The target is an HNH endonuclease domain protein from Bdellovibrionota. The site is mostly helical, with many lysines and arginines on one side and small or nonpolar residues among charged ones on the other. The binder is a 66-residue minibinder with two helices joined by a loop.

Target sequence: MKKLLVSLLTLMSLATLASEYPVEPDAGLTPGELCKRPSAYRYPEKIAYCNRDVSKGTKDDIFRQYRKLGYRLKIKNRADYKIDHYIPLCAGGSNSRKNLWPQHKSIFKYTDAVESVGCQRLKEGRISQKALIELIKYAKSDYQRANQVVDKLARDY

Starting binder sequence: SRRAVAQVLRFYRFSLDYQQREAADDAAEGADDSGDDAEARPERNRDRLAGSVEQFGERLQRALRQ

A model of the two together, with the target as the first chain:
């Protein structure tokens, strides 16, 4: 009885810590995925590139999947979110659900700059696709890193 | 420093161009859509641009202290 009661209290404590939205992509739902059926090959590196193609149905499914993880993601707050490509399309990401997550505006105000500066460097041929993807994942795993990554992309590349 | 400020200014313009393209792509993608995503799009895109402006201010302040 004591083991069961302690286990139940632990589960209740975890449930009360559930947040409104994810601060990073879920590793199971959104591991990241590269463009498999390219619309073009772009930049000096000729990376496979997919045009944007995310239906309303897919966006709704992404919210539903993350709600099943325990995130509240209230519909009244829909304007606060974009459906983000974990690996951005400009960096050769796919439109697959495995590359999509609901990103709150408090997060993308930091990580969008990583995408914009990073993809400019990729377009210029100053960074490889692989190196940029590593930096994007690094920033999206902890958005507080975003400013350091932008500075690195601007300074060192 | 002047170099750090110049970098911030250059990449701020690129960041605005990026956000403008993202907003245009979002609008084109949802041209036939209705419901909560379509209704939210104008505010979401305003917030996207506002976030870029806020980030620019923070980066500029840091560059001015160097």
């Amino acid at each position: 009885m004591k083991k069961l009661l302690v286990s139940l209290l632990t589960l209740m404590s975890l449930a009360t810590l559930a947040s409104e939205y994810p601060v990073e992509p879920d590793a199971g739902l959104t591991p990241g995925e590269l463009c498999k059926r390219p619309s073009a090959y772009r930049y000096p590196e000729k990376i496979a590139y997919c045009n944007r193609d995310v239906s309303k149905g897919t966006k709704d499914d992404i919210f539903r999947q993350y709600r099943k993880l325990g995130y509240r993601l209230k519909i009244k707050n829909r304007a606060d979110y974009k459906i983000d490509h974990y690996i951005p399309l400009c960096a050769g990401g796919s439109n697959s659900r495995k590359n999509l997550w609901p990103q709150h505006k408090s997060i993308f105000k930091y990580t969008d700059a990583v995408e914009s500066v990073g993809c400019q460097r990729l377009k210029e041929g100053r960074i490889s696709q692989k190196a940029l993807i590593e930096l994007i994942k690094y920033a999206k795993s902890d958005y507080q890193r975003a400013n350091q990554v932008v500075d690195k992309l601007a300074r060192d590349y | 420093s002047r170099r750090a400020v110049a970098q911030v200014l250059r990449f701020y313009r690129f960041s605005l161009d990026y956000q403008q393209r993202e907003a245009a792509d979002d609008a084109a993608e949802g041209a036939d859509d209705s419901g909560d995503d379509a209704e939210a799009r104008p505010e979401r895109n305003r917030d996207r641009l506002a976030g870029s402006v806020e980030q620019f201010g923070e980066r500029l302040q840091r560059a001015l202290r160097q």

All structures and outcomes described here are computed, and none has been measured in an experiment. Each candidate is built from, and compared with, the best design so far, called the working design.

Phe14Tyr, in the binder's first helix, is predicted to improve binding. Phenylalanine lies against target Gln120, and tyrosine keeps that contact while also touching Val117, although binder Gln19 loses its hydrogen bond to target Asp112. A ring with a polar tip plausibly suits this partly polar surface. The candidate becomes the working design.

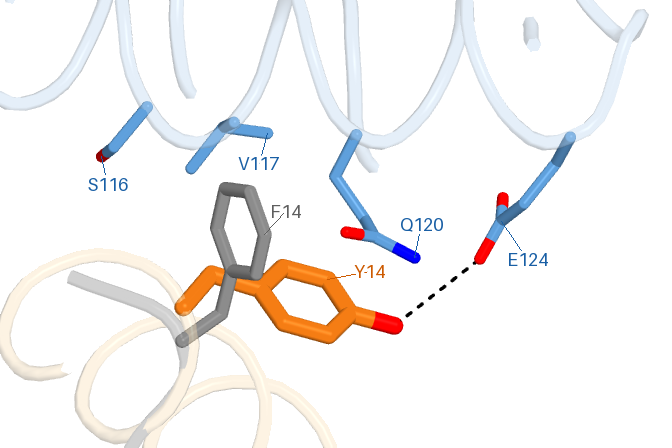
Phe14Tyr beside target Val117, Gln120 and Glu124, with the old side chain in gray, the new one in orange and target residues in blue. Only one of the repeated predictions is pictured each time, with dashes for its possible hydrogen bonds; a bond that most other predictions lack is treated as absent in the text.

Tyr18Leu + Glu29Asp, both in the first helix, is strongly disfavored by the calculation. Tyr18 normally rests against target Cys90, Glu115 and Ser116 and hydrogen bonds to Glu115. Glu29 bonds to the backbone of target Asp53 and Val54 and pairs with Lys59. The candidate cannot be placed reliably, so its contacts are unknown and neither substitution can be singled out.

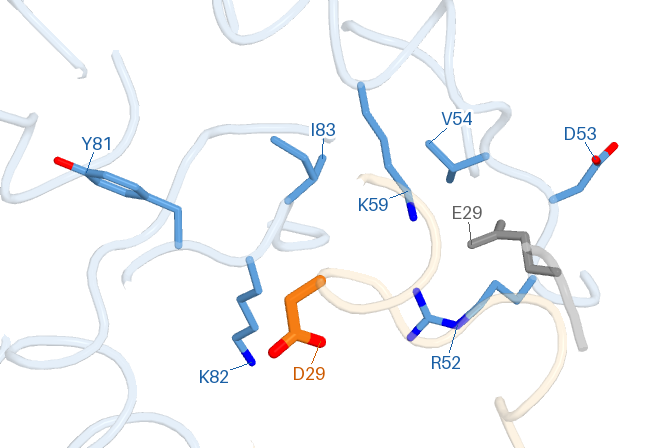
Glu29Asp, overlaid on the earlier design's pose, with target Arg52, Asp53, Val54 and Lys59.

Asp26Glu + Asp37Glu, lengthening an acid in each helix, is predicted to strengthen binding. Position 26 gives up its salt bridge to target Lys59 and only grazes Arg52. Glu37 keeps the bridges to Lys59 and Arg78 and now lies against Lys56 and Lys59, while binder Asp36 gains a bridge to Lys56. Longer reach into this basic cluster may be the advantage, though the substitutions are not separated. Both enter the working design.

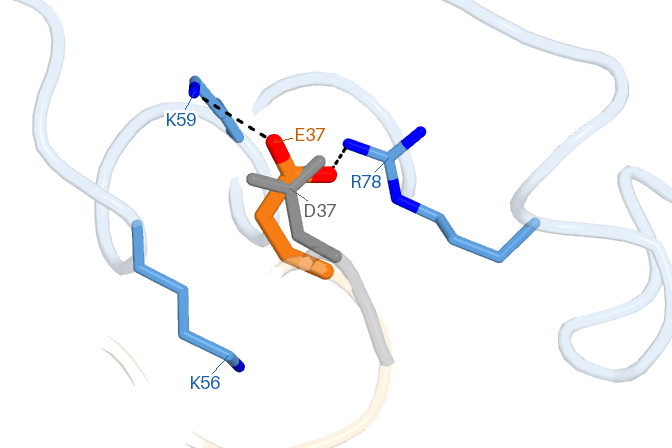
Asp37Glu with target Lys56, Lys59 and Arg78.

Tyr14Asn + Glu29Asp is predicted to impair binding severely. Asn14 still meets target Gln120, now with a hydrogen bond, but lacks the bond to Glu124 that the tyrosine makes in this comparison. Asp29 bridges to target Arg52 and Lys59 yet loses the backbone bonds to Asp53 and Val54, and the binder shifts. Salt bridges apparently do not make up for the lost ring, the lost backbone bonds, or both.

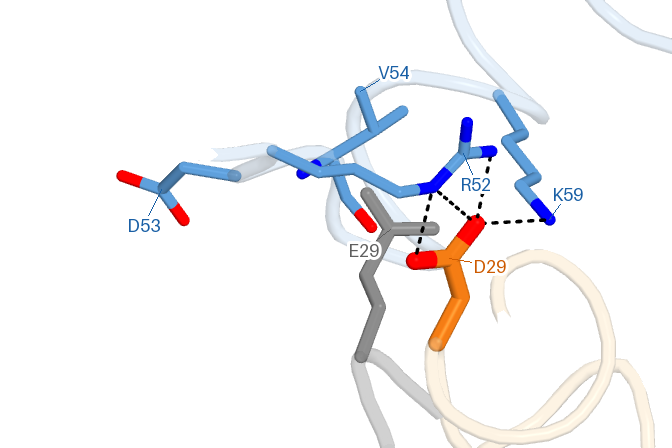
Glu29Asp with target Arg52, Asp53, Val54 and Lys59.

Asp47Ser, in the second helix, is predicted to be highly deleterious. The aspartate lies against target Lys105 and forms a salt bridge with it, despite the nearby negative charge of target Asp80. With serine, no dependable binding arrangement emerges. Because this is the only substitution, it suggests that the pairing with Lys105 is an important anchor.

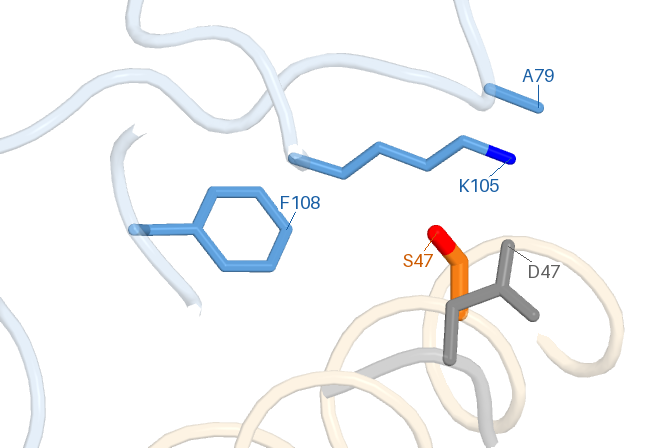
Asp47Ser with target Ala79, Lys105 and Phe108.

Phe11Tyr + Ser34Asn, in the first helix and the loop, is predicted to be neutral. Phe11 sits against target Val117, Arg121 and Ala154. Tyrosine retains the Val117 and Ala154 contacts and hydrogen bonds to Arg121 and the Ala154 backbone, with no evident net gain. Either residue at position 34 only brushes target Lys56. The working design is unchanged.

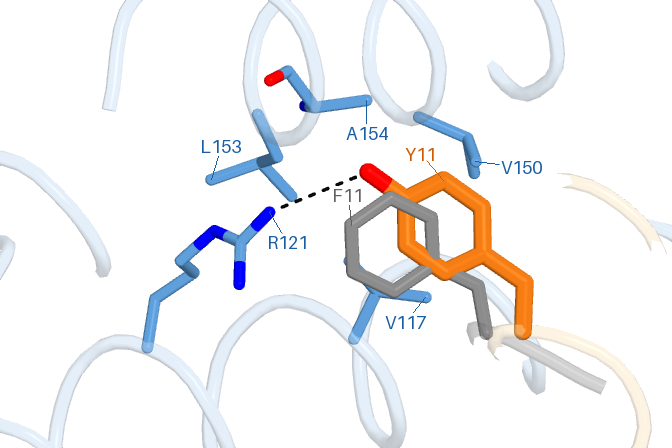
Phe11Tyr with target Val117, Arg121 and Ala154.

Ser15His + Gln55Val, one in each helix, is favored by the calculation. Histidine preserves serine's hydrogen bond to target Ser116 and adds close contact with Asp112, Ala113 and Ser116. Valine touches target Lys109 and Tyr110, as glutamine did. Nearby, binder Phe56 settles against Ala113, and binder Arg59 bonds to the backbone of target Asn147. Fuller coverage around Ala113 is a reasonable explanation, with credit belonging to the pair. Both are carried forward.

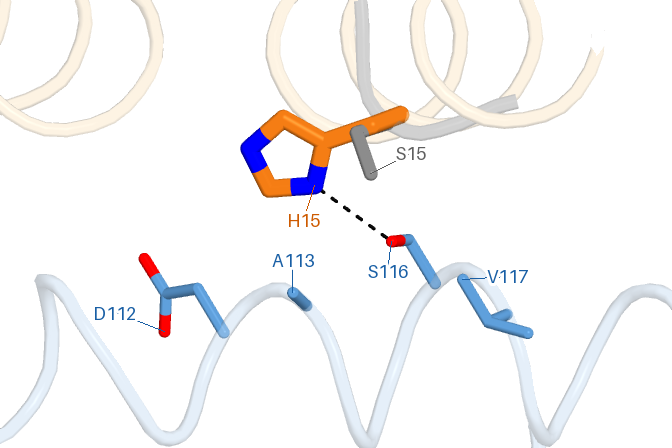
Ser15His with target Asp112, Ala113, Ser116 and Val117.

Arg46Glu + Leu64Arg leaves predicted binding about the same. Neither of these second-helix positions engages the target consistently, before or after, which probably explains why such different chemistry is tolerated. Binder His15 loses its contact with target Ala113 at no clear cost. The pair is not retained.

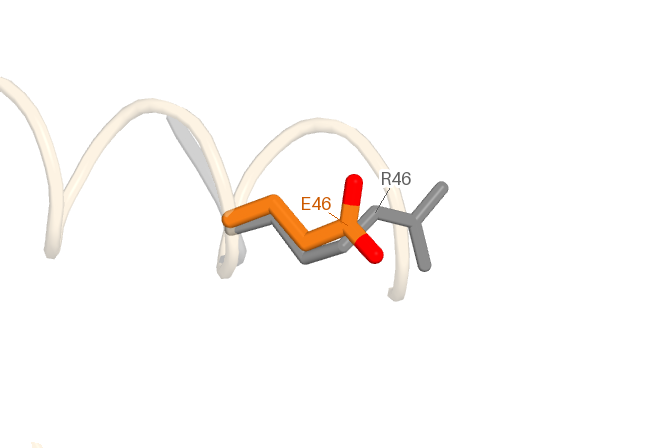
Arg46Glu, with no target residue near enough to be drawn.

Pro42Glu + Leu64Arg is predicted to be neutral. These second-helix positions also stay clear of the target. Elsewhere, salt bridges are redistributed: binder Glu26 and Glu29 pair with target Arg52, and binder Glu37 replaces Asp36 as the partner of target Lys56. The basic patch seems to accept several comparable arrangements, and the working design stands.

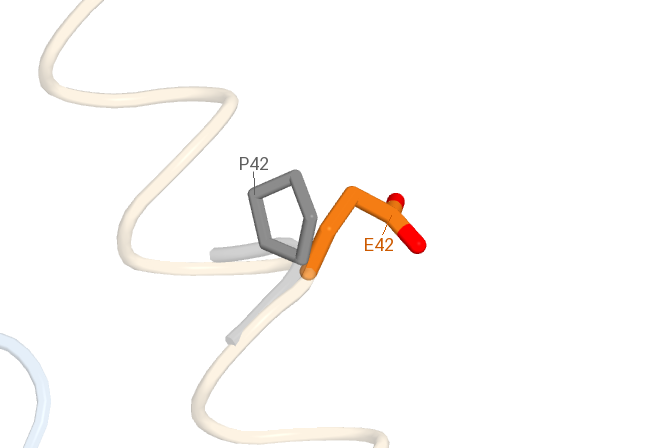
Pro42Glu, with no target residue within drawing range.

Phe56Glu, in the second helix, is predicted to weaken binding greatly. The phenyl ring covers target Ala113, whereas glutamate hardly reaches it. Binder Glu54 also loses close contact with target Lys109, and binder Arg59 loses its bond to the Asn147 backbone. An alanine methyl group offers a carboxylate no partner, so losing nonpolar cover is the likely cause.

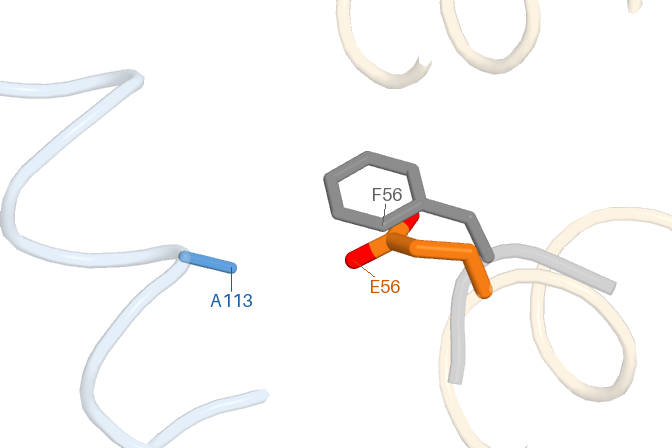
Phe56Glu with target Ala113.

For Arg44Gln + Arg59Asn, both in the second helix, the prediction is strongly deleterious. Binder Arg44 lies along target Ala79 and Lys82 and bonds to the Tyr81 backbone, while glutamine keeps only Ala79. Binder Arg59 reaches target Asn147, Val150 and Asp151, but asparagine merely skims Asn147 and Val150 and has no salt bridge. Removing the like-charge approach of Arg44 to target Arg78 does not rescue the pair, suggesting that at least one arginine's reach matters more.

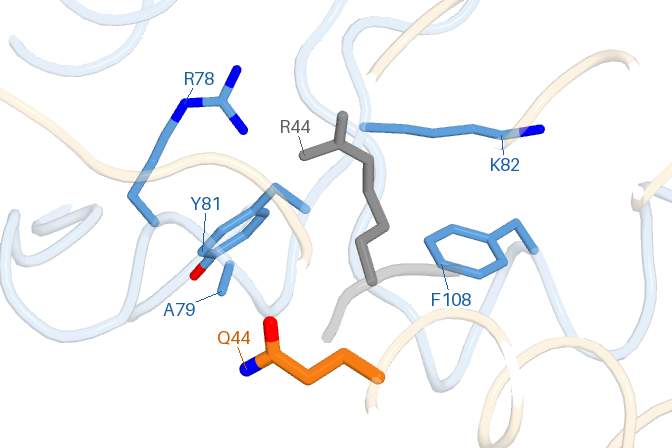
Arg44Gln with target Arg78, Ala79, Tyr81 and Lys82.

Arg62Glu, near the end of the second helix, is predicted to have a neutral effect. The salt bridge to target Asp151 disappears, and glutamate finds no lasting partner. That bridge therefore appears dispensable, perhaps because it is peripheral and exposed to water. With no gain, the working design keeps arginine.

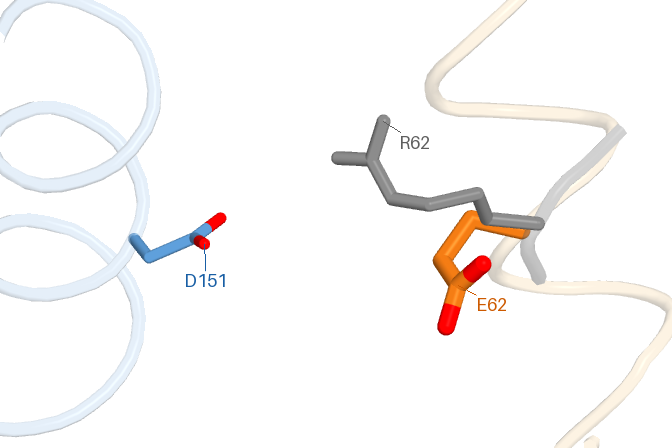
Arg62Glu with target Asp151.

Glu22Leu + Ala40Lys, one in each helix, is predicted to impair binding. Leucine forfeits the salt bridge to target Arg52 and makes only glancing contacts. Ala40 fits against target Arg78 and Ala79, whereas lysine keeps Ala79, loses Arg78 and bonds to the Lys76 backbone. Both substitutions make the binder more positive opposite a basic surface, which may account for the decline.

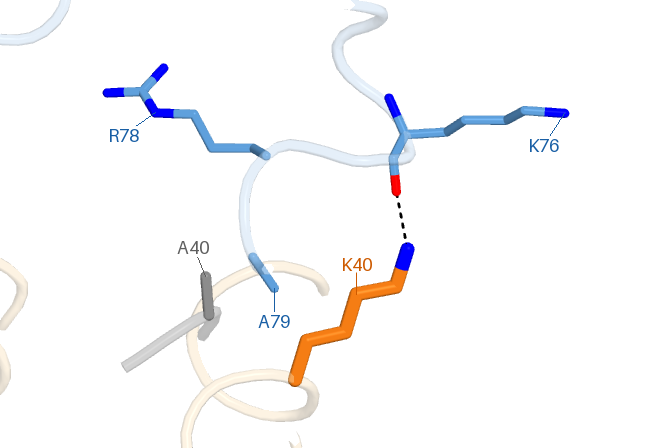
Ala40Lys with target Lys76, Arg78 and Ala79.

The calculation heavily disfavors Tyr18Arg + Asp36Glu. The first substitution removes the ring lying on target Cys90, Glu115 and Ser116. The second lengthens an acid at the start of the second helix that pairs with target Lys56, touches Arg78 and sits near Asp60. No trustworthy complex is obtained, so this candidate alone cannot apportion the loss.

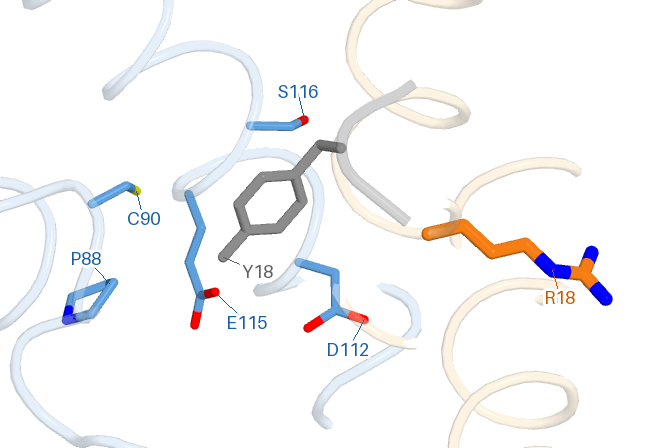
Tyr18Arg, overlaid on the earlier design's pose, with target Cys90, Glu115 and Ser116.

Glu29Gln is predicted to be neutral. Glutamine gives up the salt bridge to target Lys59 but maintains the contacts with Arg52 and Val54 and the backbone bonds to Asp53 and Val54. Length and hydrogen bonding thus seem more important here than charge. This fits the poor results with the shorter aspartate, although that substitution never appears alone. Glutamate stays.

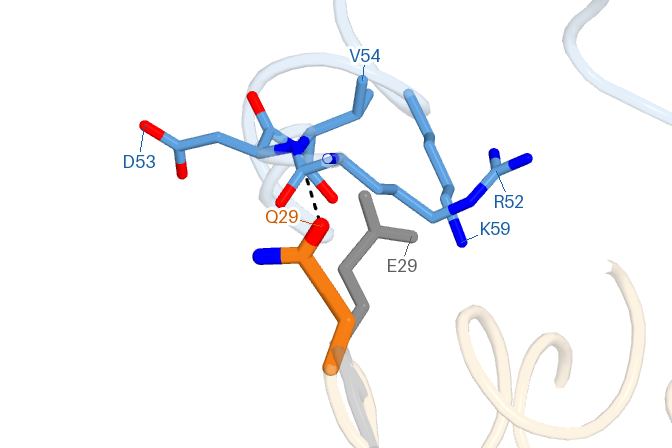
Glu29Gln with target Arg52, Asp53, Val54 and Lys59.

Glu22Tyr + Glu26Asp, both in the first helix, is predicted to weaken binding. Tyrosine lies against target Arg52 in place of forming a salt bridge. Asp26 leaves Arg52 to pair with target Lys59, and binder Asp36 loses its bridge to Lys56. Both candidates lacking Glu22 fare worse, which hints that its charge is useful, but each carries a second substitution.

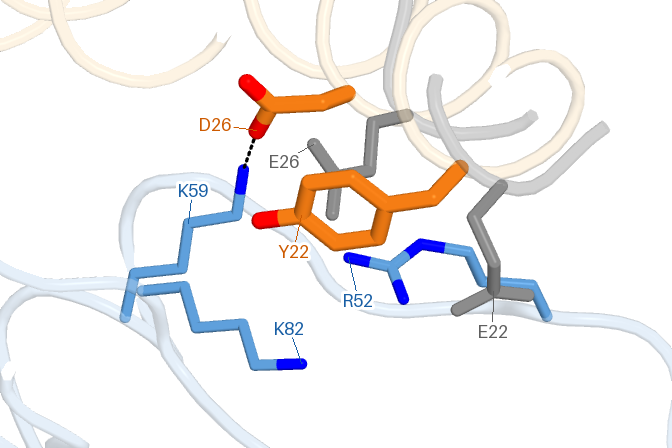
Glu22Tyr + Glu26Asp with target Arg52, Lys59 and Lys82.

Phe56Tyr + Arg62Trp, in the second helix, is disfavored by the calculation. Tyrosine still covers target Ala113, while tryptophan loses the Asp151 bridge and finds no stable contact. Binder Glu54 again loses close contact with target Lys109. Since Arg62Glu shed the same bridge harmlessly, the added hydroxyl or the bulky tryptophan may be responsible, but the contacts do not settle this.

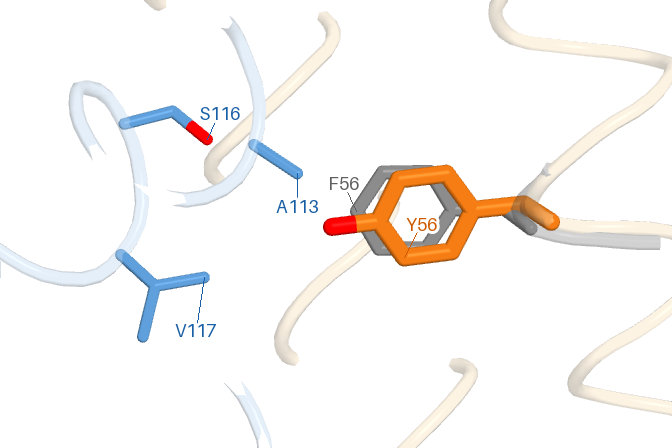
Phe56Tyr with target Ala113, Ser116 and Val117.

Phe11Ser + Glu26Arg, in the first helix, is predicted to be very deleterious. Serine is too small to replace the ring against target Val117, Arg121 and Ala154. Arg26 bonds to the target Ile83 backbone but brings positive charge next to Arg52 and Lys82. The binder shifts, and its Gln7 loses a bond to the Ala154 backbone. Lost nonpolar contact and charge repulsion could each contribute.

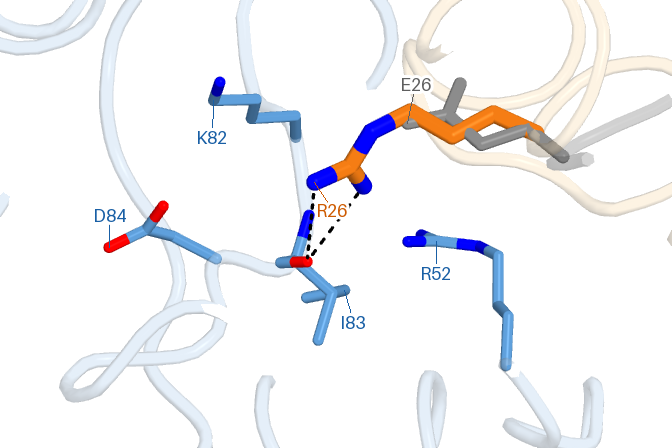
Glu26Arg with target Arg52, Lys82 and Ile83.

Tyr18Arg alone is predicted to impair binding drastically. The tyrosine's fit against target Cys90, Glu115 and Ser116 is removed, and the calculation cannot settle on a bound position. Arginine could in principle pair with Glu115, but that possibility does not appear to replace the ring and its hydroxyl. This substitution is sufficient to account for the earlier result with Asp36Glu, whose own effect remains unknown.

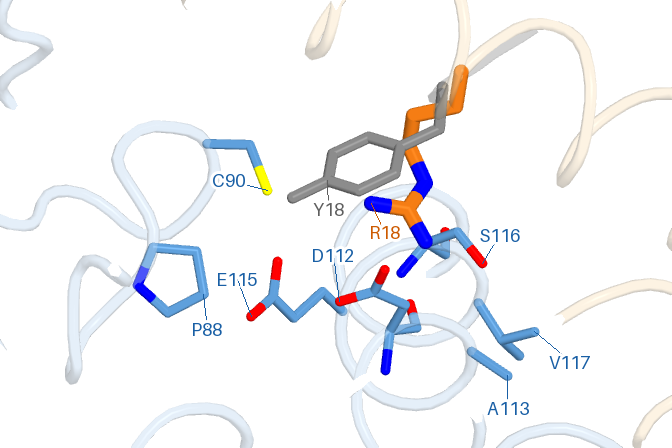
Tyr18Arg, overlaid on the earlier design's pose, with target Cys90, Asp112, Glu115 and Ser116.

The best design overall carries Phe14Tyr + Ser15His + Asp26Glu + Asp37Glu + Gln55Val. It is predicted to bind far better than the starting design, and its interface is modelled with confidence.

Final binder sequence: SRRAVAQVLRFYRYHLDYQQREAADEAAEGADDSGDEAEARPERNRDRLAGSVEVFGERLQRALRQ

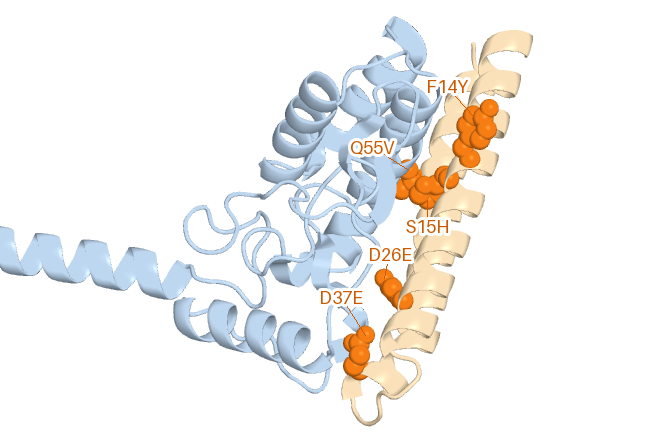
The final complex, with the target in pale blue, the binder in pale orange and side chains that differ from the start as orange spheres.

For this target, the predictions favor rings over the helical face and acids opposite the basic patches. The clearest preferences, each supported by a lone substitution, are binder Tyr18 against target Cys90, Glu115 and Ser116, Phe56 over Ala113, Asp47 paired with Lys105, and tyrosine over phenylalanine at position 14 beside Gln120. Paired substitutions support an aromatic residue at binder position 11, His15 together with Val55, and Glu26 together with Glu37.

Facing target Arg52, Lys56, Lys59 and Arg78, the predictions favor keeping the binder acidic, including Glu22, with Ala40 left small. Binder position 29 appears to need glutamate or glutamine to reach the target backbone. Binder Arg44 and Arg59 are best kept, although their individual contributions are unresolved, while positions 42, 46 and 64 look tolerant and the Arg62 salt bridge looks optional. The calculations argue against replacing interface rings with small or charged side chains, shortening residues that bond to the target backbone, removing the acid opposite Lys105, and adding positive charge beside the target's lysines and arginines.